A Nanobody Against the Transcriptional Regulator MgrA

The target is the HTH-type transcriptional regulator MgrA, and the binder is a nanobody. Residues are numbered sequentially along each chain.

Target sequence: MTVDDTISMRLRRAYLTMHRAAQAHFAEFGVTVDQYVLLSVLADAEGIIQTELSERMSSDANTIGAMLRLLEQKQLVRREASETDRRAQRVYLTTIGKRLQKKLVRHSSQIHQTLEAALTPRKKQTLMKGLEEITQALQ

Starting nanobody sequence: QVQLVESGGALVQPGGSLRLSCAASGFTFSDAIMRWYRQAPGKEREWVAGMTIFGDLTSYEDSVKGRFTISRDDARNTVYLQMNSLKPEDTAVYYCNVIDDDEYWGQGTQVTVSS

Predicted starting complex, target first:
């Protein structure tokens, strides 16, 4: 058995291949894929606590903080201290951020369609179940 | 109707600079995604630079990073591409592209970098 045949190396290769394609796609729209993901998480969960945002993006606090600072400077997001815990910051899209996120979503389907077309519905269901089992086993 | 008119293409020596303009009508720039593409003879059209609305978030193709800058002037409804340190491989027809609800293209402007 080679290193290339391990589950971990197969996951790494698939993820990095998808991530590079998404980066190339979103670069044409002036954003990174991570900026797109952050805006999309906020669209789904406005007012999310900044630490929860970091967890949801599987990213560290320094990386998320730097991205939020940039997006806040660009008036795409805003942050407010939580009324229930002043140490916690809640993160929101601005009106402008919401409009940008909606435009990006409209033009983001190519990656999703490519992934959906690569697998039969049965293979997709098996893959999704396997990914969840791996995640739970390593928590 | 949306119309995009590029201008500023010229013949220039290597190392020179040019500023391309894309004047738009029929929509508000501040609510669009603006892009520049180029097409060299015998090659496919390729992306050069992009800019989001409102945040001036920008991105560039690797070969032009540090040399090209996309910018906008909302009062003139115009987007620009400042091109510095031009190389012969930058020779192409440059197209302005706008995404609002739909995607729109200009007719292009020729840039020739020749020693």
């Amino acid at each position: 058995m080679t290193v290339d045949d391990t589950i971990s190396m197969r996951l790494r290769r698939a993820y990095l291949t998808m991530h590079r394609a998404a980066q190339a796609h979103f670069a044409e729209f002036g954003v990174t894929v991570d900026q797109y993901v952050l805006l999309s998480v906020l669209a789904d969960a406005e007012g999310i606590i900044q630490t929860e945002l970091s967890e949801r993006m599987s990213s560290d606090a320094n990386t998320i903080g730097a991205m939020l600072r940039l997006l806040e400077q660009k008036q795409l997001v805003r942050r407010e201290a939580s009324e229930t815990d002043r140490r916690a910051q809640r993160v929101y899209l601005t009106t402008i951020g919401k409009r940008l996120q909606k435009k990006l979503v409209r033009h983001s389907s190519q990656i999703h369609q490519t992934l959906e077309a690569a697998l039969t519905p049965r293979k997709k269901q098996t893959l999704m179940k396997g990914l969840e089992e791996i995640t739970q086993a390593l928590q | 109707q949306v119309q995009l008119v590029e201008s500023g293409g010229a013949l220039v020596q290597p190392g020179g600079s040019l500023r391309l303009s894309c004047a738009a009508s029929g929509f508000t720039f501040s609510d669009a995604i603006m892009r520049w593409y180029r097409q060299a003879p015998g090659k496919e059209r390729e992306w050069v630079a992009g800019m989001t609305i409102f945040g001036d978030l920008t991105s560039y193709e690797d070969s032009v990073k540090g040399r090209f800058t996309i910018s906008r002037d909302d009062a003139r409804n115009t987007v620009y591409l400042q091109m510095n340190s031009l190389k012969p491989e930058d020779t192409a027809v440059y197209y302005c592209n706008v995404i609002d609800d739909d995607e729109y293209w200009g007719q292009g402007t020729q840039v020739t970098v020749s020693s």

The structures here are modelled, and every effect on binding comes from a computed interface score, not from an experiment.

The first variant carries one mutation, Phe54 to Ile, in CDR2 of the nanobody. In the starting design, which serves as the first baseline, Phe54 lies against Ile96 and Arg99 of the target. The predicted effect is positive. Ile54 keeps both neighbours and adds the target's Leu100, while the binder's Ile33 gives up its contact with Lys103. A compact aliphatic side chain probably suits the greasy Ile96 and Leu100. Ile54 is carried forward into the baseline.

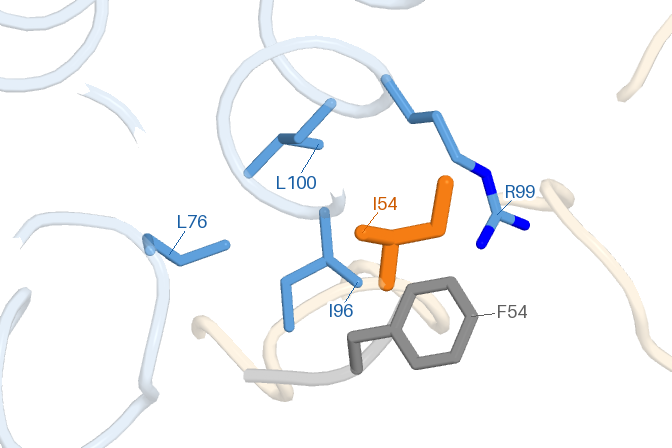
Phe54 to Ile in close-up, with the old side chain gray, the new one orange and the target's Leu76, Ile96, Arg99 and Leu100 blue. Throughout, dashed lines are the polar contacts of just the one model drawn; the text goes by what most predictions agree on, which may be fewer bonds.

The next variant combines Ile54 to Phe, Ser59 to Tyr and Asp101 to Arg. In the baseline, Ile54 touches the target's Ile96, Arg99 and Leu100; Ser59 hydrogen-bonds through its side chain to the backbone of Ala27 and lies against Ala27 and Gly30; Asp101, in CDR3, has no lasting contact. A large loss is predicted. The model finds no placement it can trust, so the new contacts are unknown and the blame cannot be divided among the three. The baseline stays as it was.

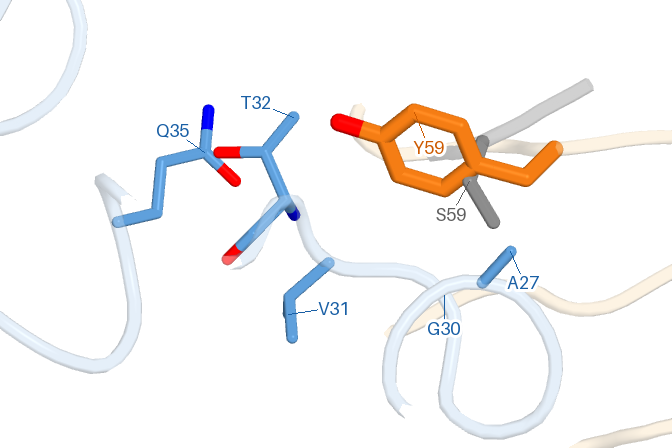
Ser59 to Tyr in close-up, with the target's Ala27, Gly30, Val31, Thr32 and Gln35.

Another triple variant joins Asp31 to Tyr and Ile33 to Tyr in CDR1 with Gly50 to His in CDR2. Asp31 forms a salt bridge with the target's Arg99, Ile33 rests on Phe29, and Gly50 only grazes Gly30. The mutations are predicted to be very harmful together, and the binding mode becomes uncertain. Losing a negative charge that faces Arg99 may contribute, but nothing separates it from the other two changes. The baseline is kept.

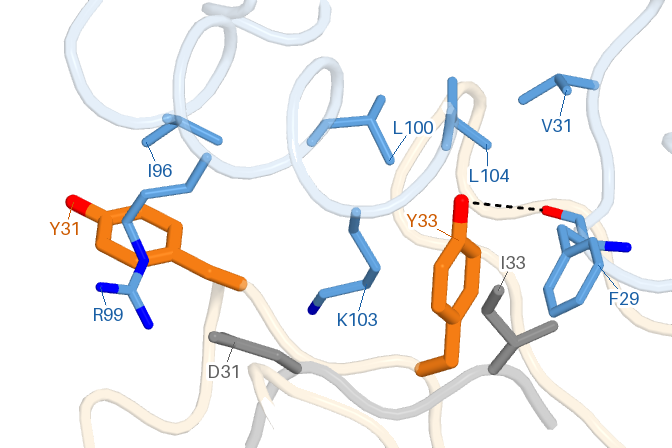
Asp31 to Tyr and Ile33 to Tyr in close-up, with the target's Phe29, Val31, Ile96, Arg99, Leu100, Lys103 and Leu104.

Asp31 changes again, now to Ala, together with Arg35 to Gln and Gly55 to Phe. Asp31 still holds its salt bridge with the target's Arg99, the side chain of Arg35 hydrogen-bonds to the backbone of Glu28, and Gly55 makes slight contact with Lys74 and Leu76. The predicted effect is strongly negative, with no dependable pose. Two charged side chains are lost, which plausibly weakens the polar contacts, though the bulk added at position 55 is an equally open suspect. None of the three is retained.

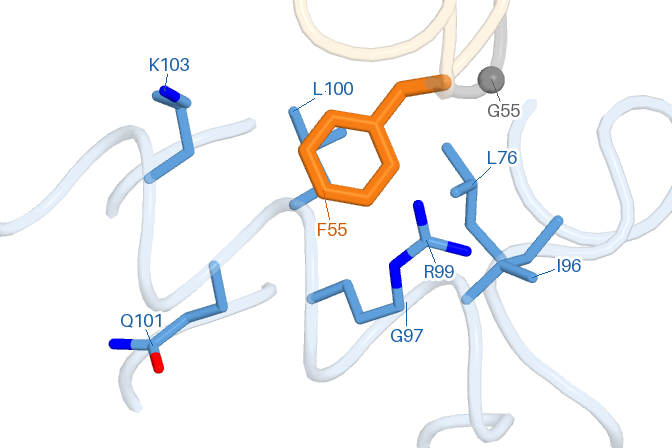
Gly55 to Phe, with the variant laid onto the earlier design's pose, beside the target's Leu76, Ile96, Gly97, Arg99, Leu100, Gln101 and Lys103.

The following variant makes three modest-looking substitutions: Ile33 to Val, Ile54 to Tyr and Thr58 to Asn. Ile33 touches the target's Phe29, Ile54 covers Ile96, Arg99 and Leu100, and Thr58 brushes Gly30. A severe loss is predicted, and the complex can no longer be placed with confidence. With three changes at once and no reliable contacts, the cause stays open. The baseline does not move.

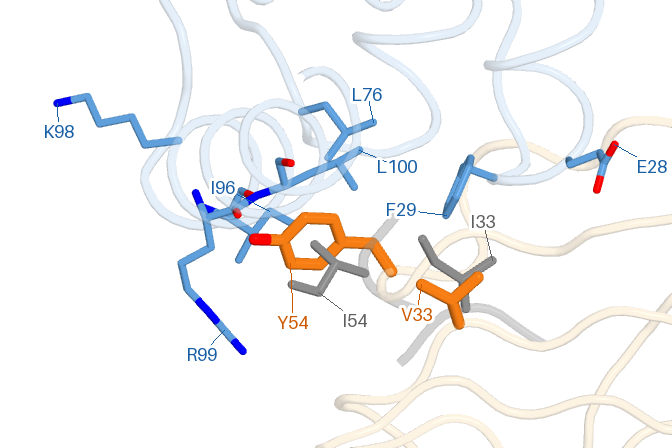
Ile33 to Val and Ile54 to Tyr, with the variant laid onto the earlier design's pose, beside the target's Glu28, Phe29, Leu76, Ile96, Lys98, Arg99 and Leu100.

Three CDR2 positions change next: Ile54 to Ala, Leu57 to Pro and Thr58 to Tyr. Ile54 sits on the target's Ile96, Arg99 and Leu100, Leu57 on Val31, Leu71 and Leu76, and Thr58 is at the edge of contact with Gly30. The combination is predicted to be very harmful, again without a trustworthy pose. Ala54 and Pro57 both offer less hydrophobic surface than the residues they replace, a likely but unproven part of the loss. The baseline remains.

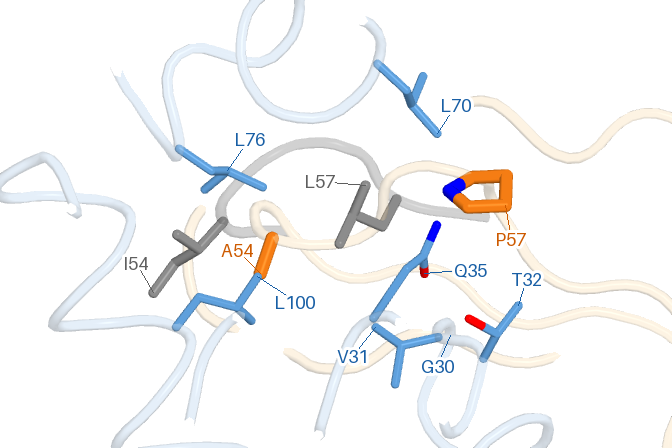
Ile54 to Ala and Leu57 to Pro, with the variant laid onto the earlier design's pose, beside the target's Gly30, Val31, Thr32, Gln35, Leu70, Leu76 and Leu100.

Ile54 to Tyr now stands alone. Its starting contacts are the same three target residues, Ile96, Arg99 and Leu100. The mutation is predicted to be harmful, though not drastically so. Tyr54 keeps Ile96 and Arg99 and gains a hydrogen bond to Arg99, but it loses Leu100; Ile33 meanwhile reaches Lys103. The polar hydroxyl probably does not repay the lost hydrophobic contact. Ile54 stays.

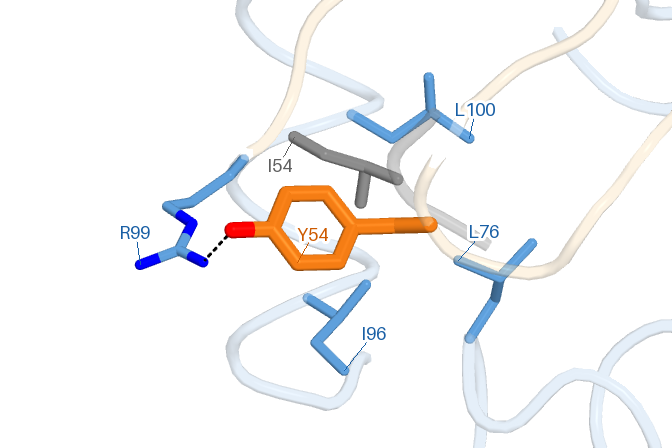
Ile54 to Tyr in close-up, with the target's Leu76, Ile96, Arg99 and Leu100.

Gly55 to Phe is also tried by itself. Gly55 has only faint contact with the target's Lys74 and Leu76. A large loss is predicted. Yet Phe55 touches Val31, Gln35, Leu71, Leu76 and Leu100, and Asp31 gains a salt bridge with Lys103. On the other side, Ile54 loses Arg99 and Leu100, and Thr52 loses Gly30. The large ring may be displacing its neighbours, but the contacts alone do not explain so big a drop. Gly55 is kept.

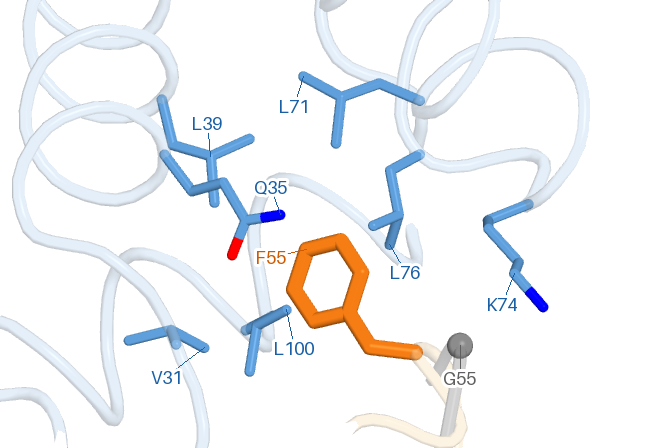
Gly55 to Phe, with the old binder laid onto the new pose, beside the target's Val31, Gln35, Leu39, Leu71, Lys74, Leu76 and Leu100.

Ser59 to Tyr and Asp101 to Arg return, now accompanied by Thr52 to Val. Thr52 lies against the target's Gly30 and Leu100; Ser59 bonds to the backbone of Ala27 and touches Ala27 and Gly30; Asp101 has no steady contact. A gain is predicted. The pose shifts: Tyr59 hydrogen-bonds to the backbone of Glu28 and covers Glu28, Phe29 and Gly30. Arg101 lies along Arg106, despite the like charge, and its backbone hydrogen-bonds to Arg106 and His107. Val52 has only light contact with Phe29 and Leu100. The broader surface of Tyr59 may help, but the three mutations share the credit. All three enter the baseline.

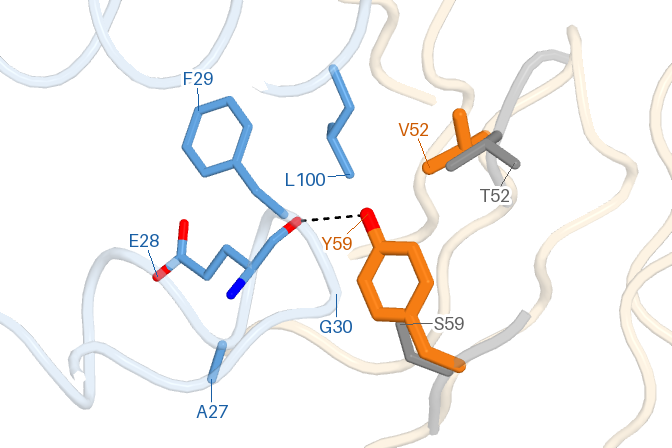
Thr52 to Val and Ser59 to Tyr, with the old binder laid onto the new pose, beside the target's Ala27, Glu28, Phe29, Gly30 and Leu100.

From this new baseline, a variant takes Ile33 to Val, Leu57 to Met and Tyr59 to Gly. Ile33 now touches the target's Lys103, Leu57 covers Lys74 and Leu76, and Tyr59 has the Glu28, Phe29 and Gly30 contacts just described. The predicted effect is heavily negative, and no pose can be relied on. Gly59 has no side chain to replace the tyrosine's contacts, a probable contributor among three changes. The baseline is unchanged.

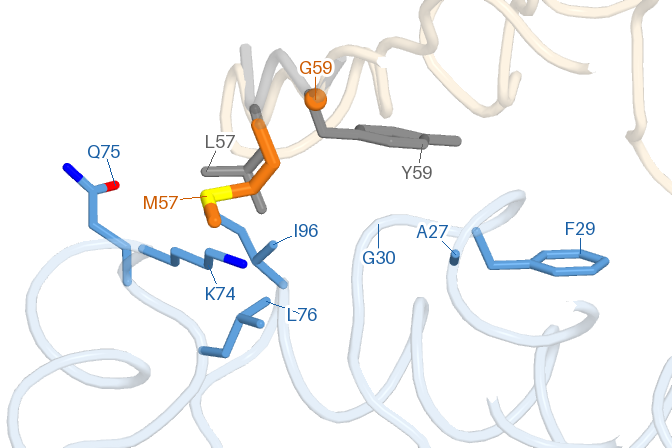
Leu57 to Met and Tyr59 to Gly, with the variant laid onto the earlier design's pose, beside the target's Ala27, Phe29, Gly30, Lys74, Gln75, Leu76 and Ile96.

Arg35 to His is a single mutation in CDR1. The arginine side chain hydrogen-bonds to the backbone of the target's Glu28. The change is predicted to be very harmful, and the model loses its confident placement. Histidine is shorter and less reliably charged, so it probably serves poorly beside acidic Glu28. Arg35 stays.

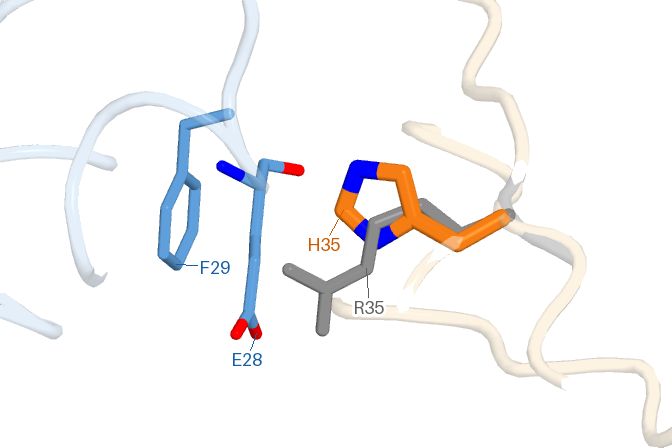
Arg35 to His, with the variant laid onto the earlier design's pose, beside the target's Glu28 and Phe29.

The next variant combines Leu57 to Lys, Tyr59 to Trp and Ile99 to Gln. Leu57 rests on the target's Lys74 and Leu76, Tyr59 on Glu28, Phe29 and Gly30, and Ile99, in CDR3, on Phe29 and His107. A large predicted loss follows, with the binding mode unresolved. Lys57 would bring a positive charge towards Lys74, a plausible fault, but its share cannot be isolated. The baseline holds.

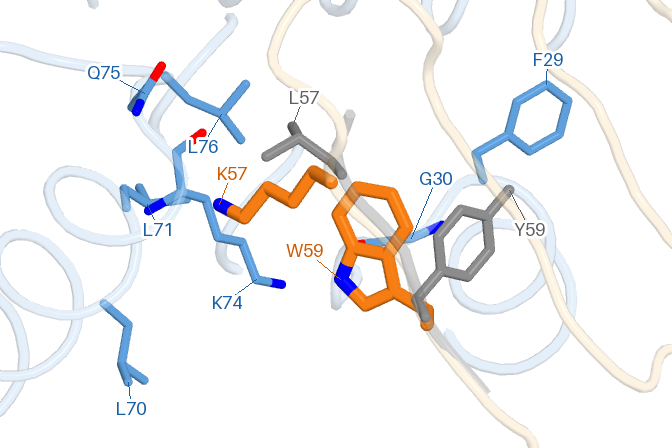
Leu57 to Lys and Tyr59 to Trp, with the variant laid onto the earlier design's pose, beside the target's Phe29, Gly30, Leu70, Leu71, Lys74, Gln75 and Leu76.

Tyr59 to Leu tests position 59 alone. The tyrosine's side chain bonds to the backbone of Glu28 and lies over the target's Glu28, Phe29 and Gly30. The predicted effect is strongly negative, and no credible pose emerges. Leucine is hydrophobic but cannot form the side-chain hydrogen bond, which likely matters here. Tyr59 is retained.

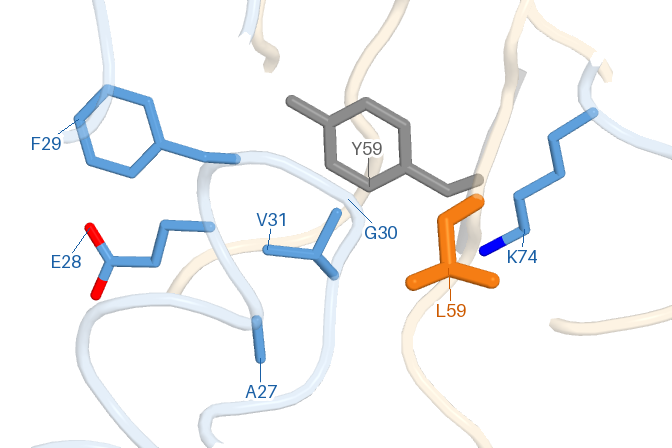
Tyr59 to Leu, with the variant laid onto the earlier design's pose, beside the target's Ala27, Glu28, Phe29, Gly30, Val31 and Lys74.

In CDR3, Asp100 to Leu removes a negative charge. Asp100 contacts the target through a hydrogen bond from its backbone to Lys103. The mutation is predicted to be harmless, with no real change either way. Leu100 of the binder has only marginal contact with Lys103 and His107. The aspartate side chain had no listed contact of its own, which may be why its loss costs little. Asp100 remains in the baseline.

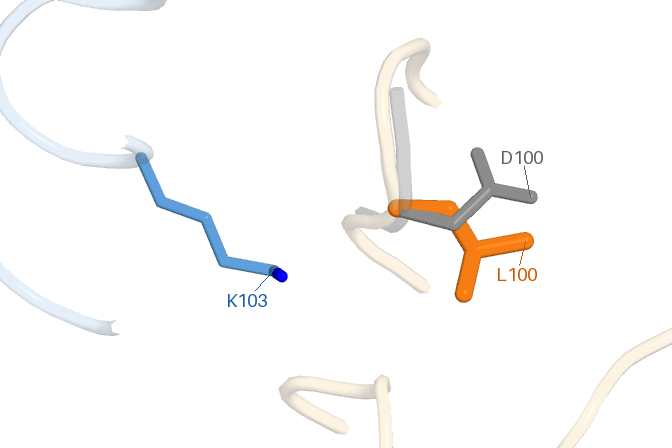
Asp100 to Leu in close-up, with the target's Lys103.

Asp31 to Gln replaces a charged side chain with a neutral polar one. Asp31 has a salt bridge with the target's Lys103 and a backbone hydrogen bond to the same residue. The predicted effect is neutral. Gln31 keeps the backbone bond and adds a hydrogen bond to Arg99, which probably offsets the lost salt bridge. Asp31 is kept.

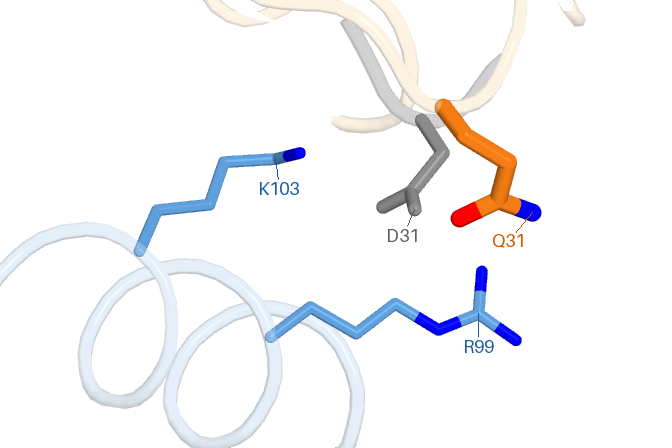
Asp31 to Gln in close-up, with the target's Arg99 and Lys103.

Ile54 to Phe comes back as a single mutation on the shifted pose. There, Ile54 touches the target's Ile96 and Arg99. The mutation is predicted to be helpful. Phe54 covers Ile96, Arg99, Leu100 and Lys103, and the backbone of Ser30 gains a hydrogen bond to Arg99. The larger aromatic ring probably fills space that isoleucine leaves open in this pose. Phe54 joins the baseline.

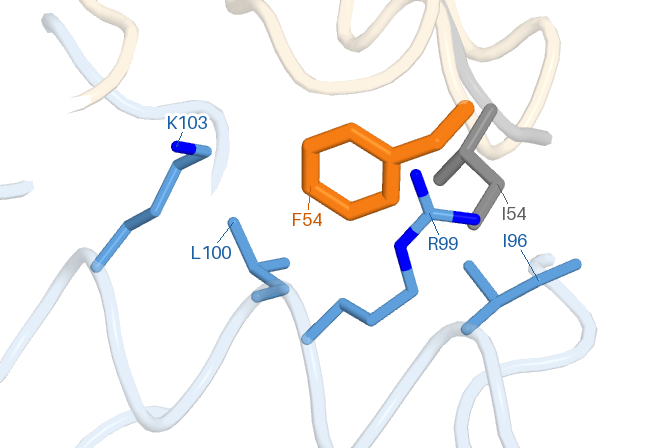
Ile54 to Phe in close-up, with the target's Ile96, Arg99, Leu100 and Lys103.

A further variant makes Tyr59 to Ser, Ile99 to Leu and Arg101 to Asp. Tyr59 and Arg101 have the contacts already described, and Ile99 touches the target's His107. A large loss is predicted. Ser59 retains only Gly30, whereas Leu99 touches Phe29 and His107, and Asp101 forms a salt bridge with Arg106. Phe54 also loses Ile96. The smaller Ser59 is a likely weakness, since new salt bridges, including one from Arg35 to Glu28, do not rescue the variant. The mutations are not adopted.

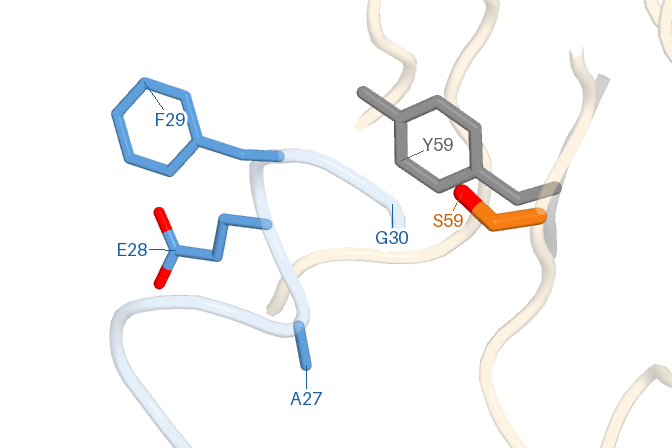
Tyr59 to Ser in close-up, with the target's Ala27, Glu28, Phe29 and Gly30.

The best design is therefore the baseline with Phe54, and its predicted gain over the start is large. It differs from the start by Thr52 to Val, Ser59 to Tyr and Asp101 to Arg, since position 54 has returned to phenylalanine.

Final nanobody sequence: QVQLVESGGALVQPGGSLRLSCAASGFTFSDAIMRWYRQAPGKEREWVAGMVIFGDLTYYEDSVKGRFTISRDDARNTVYLQMNSLKPEDTAVYYCNVIDRDEYWGQGTQVTVSS

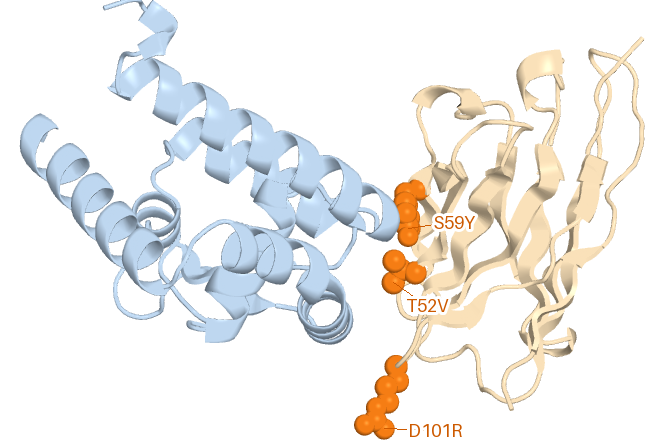
The whole final complex, with the target pale blue, the binder pale orange and the side chains that differ from the start shown as orange spheres.

The predictions favor a binder that covers the target's Ile96, Arg99 and Leu100 with a hydrophobic side chain at position 54. Which one depends on the pose: isoleucine is preferred early, phenylalanine after the shift, and tyrosine is worse than isoleucine in the one direct comparison. Position 59 favors tyrosine over Glu28, Phe29 and Gly30 once the pose has shifted; leucine fails there alone, and glycine, tryptophan and serine fail in combinations. Arginine at 35 suits Glu28, and histidine is a poor substitute.

Position 52 teaches caution. The early failure with Phe54, Tyr59 and Arg101 differs from the final design only in having Thr52 instead of Val52. Valine thus appears decisive in that setting, although its light contacts do not show why.

Near the basic residues Arg99 and Lys103, position 31 accepts aspartate or glutamine, while position 100 tolerates aspartate or leucine. Arg101 belongs to the favored set despite lying near Arg106, but its own contribution is unproven. Leu57 covers Lys74 and Leu76, and Ile33 and Ile99 add hydrophobic contact; replacements at these three positions appear only in losing combinations, so keeping them is prudent rather than proven. Tyr37, Trp47 and Asp102 also touch the target but are never varied. Above all, the predictions advise against phenylalanine at 55, where glycine is favored, and against judging a mutation by its number of new contacts.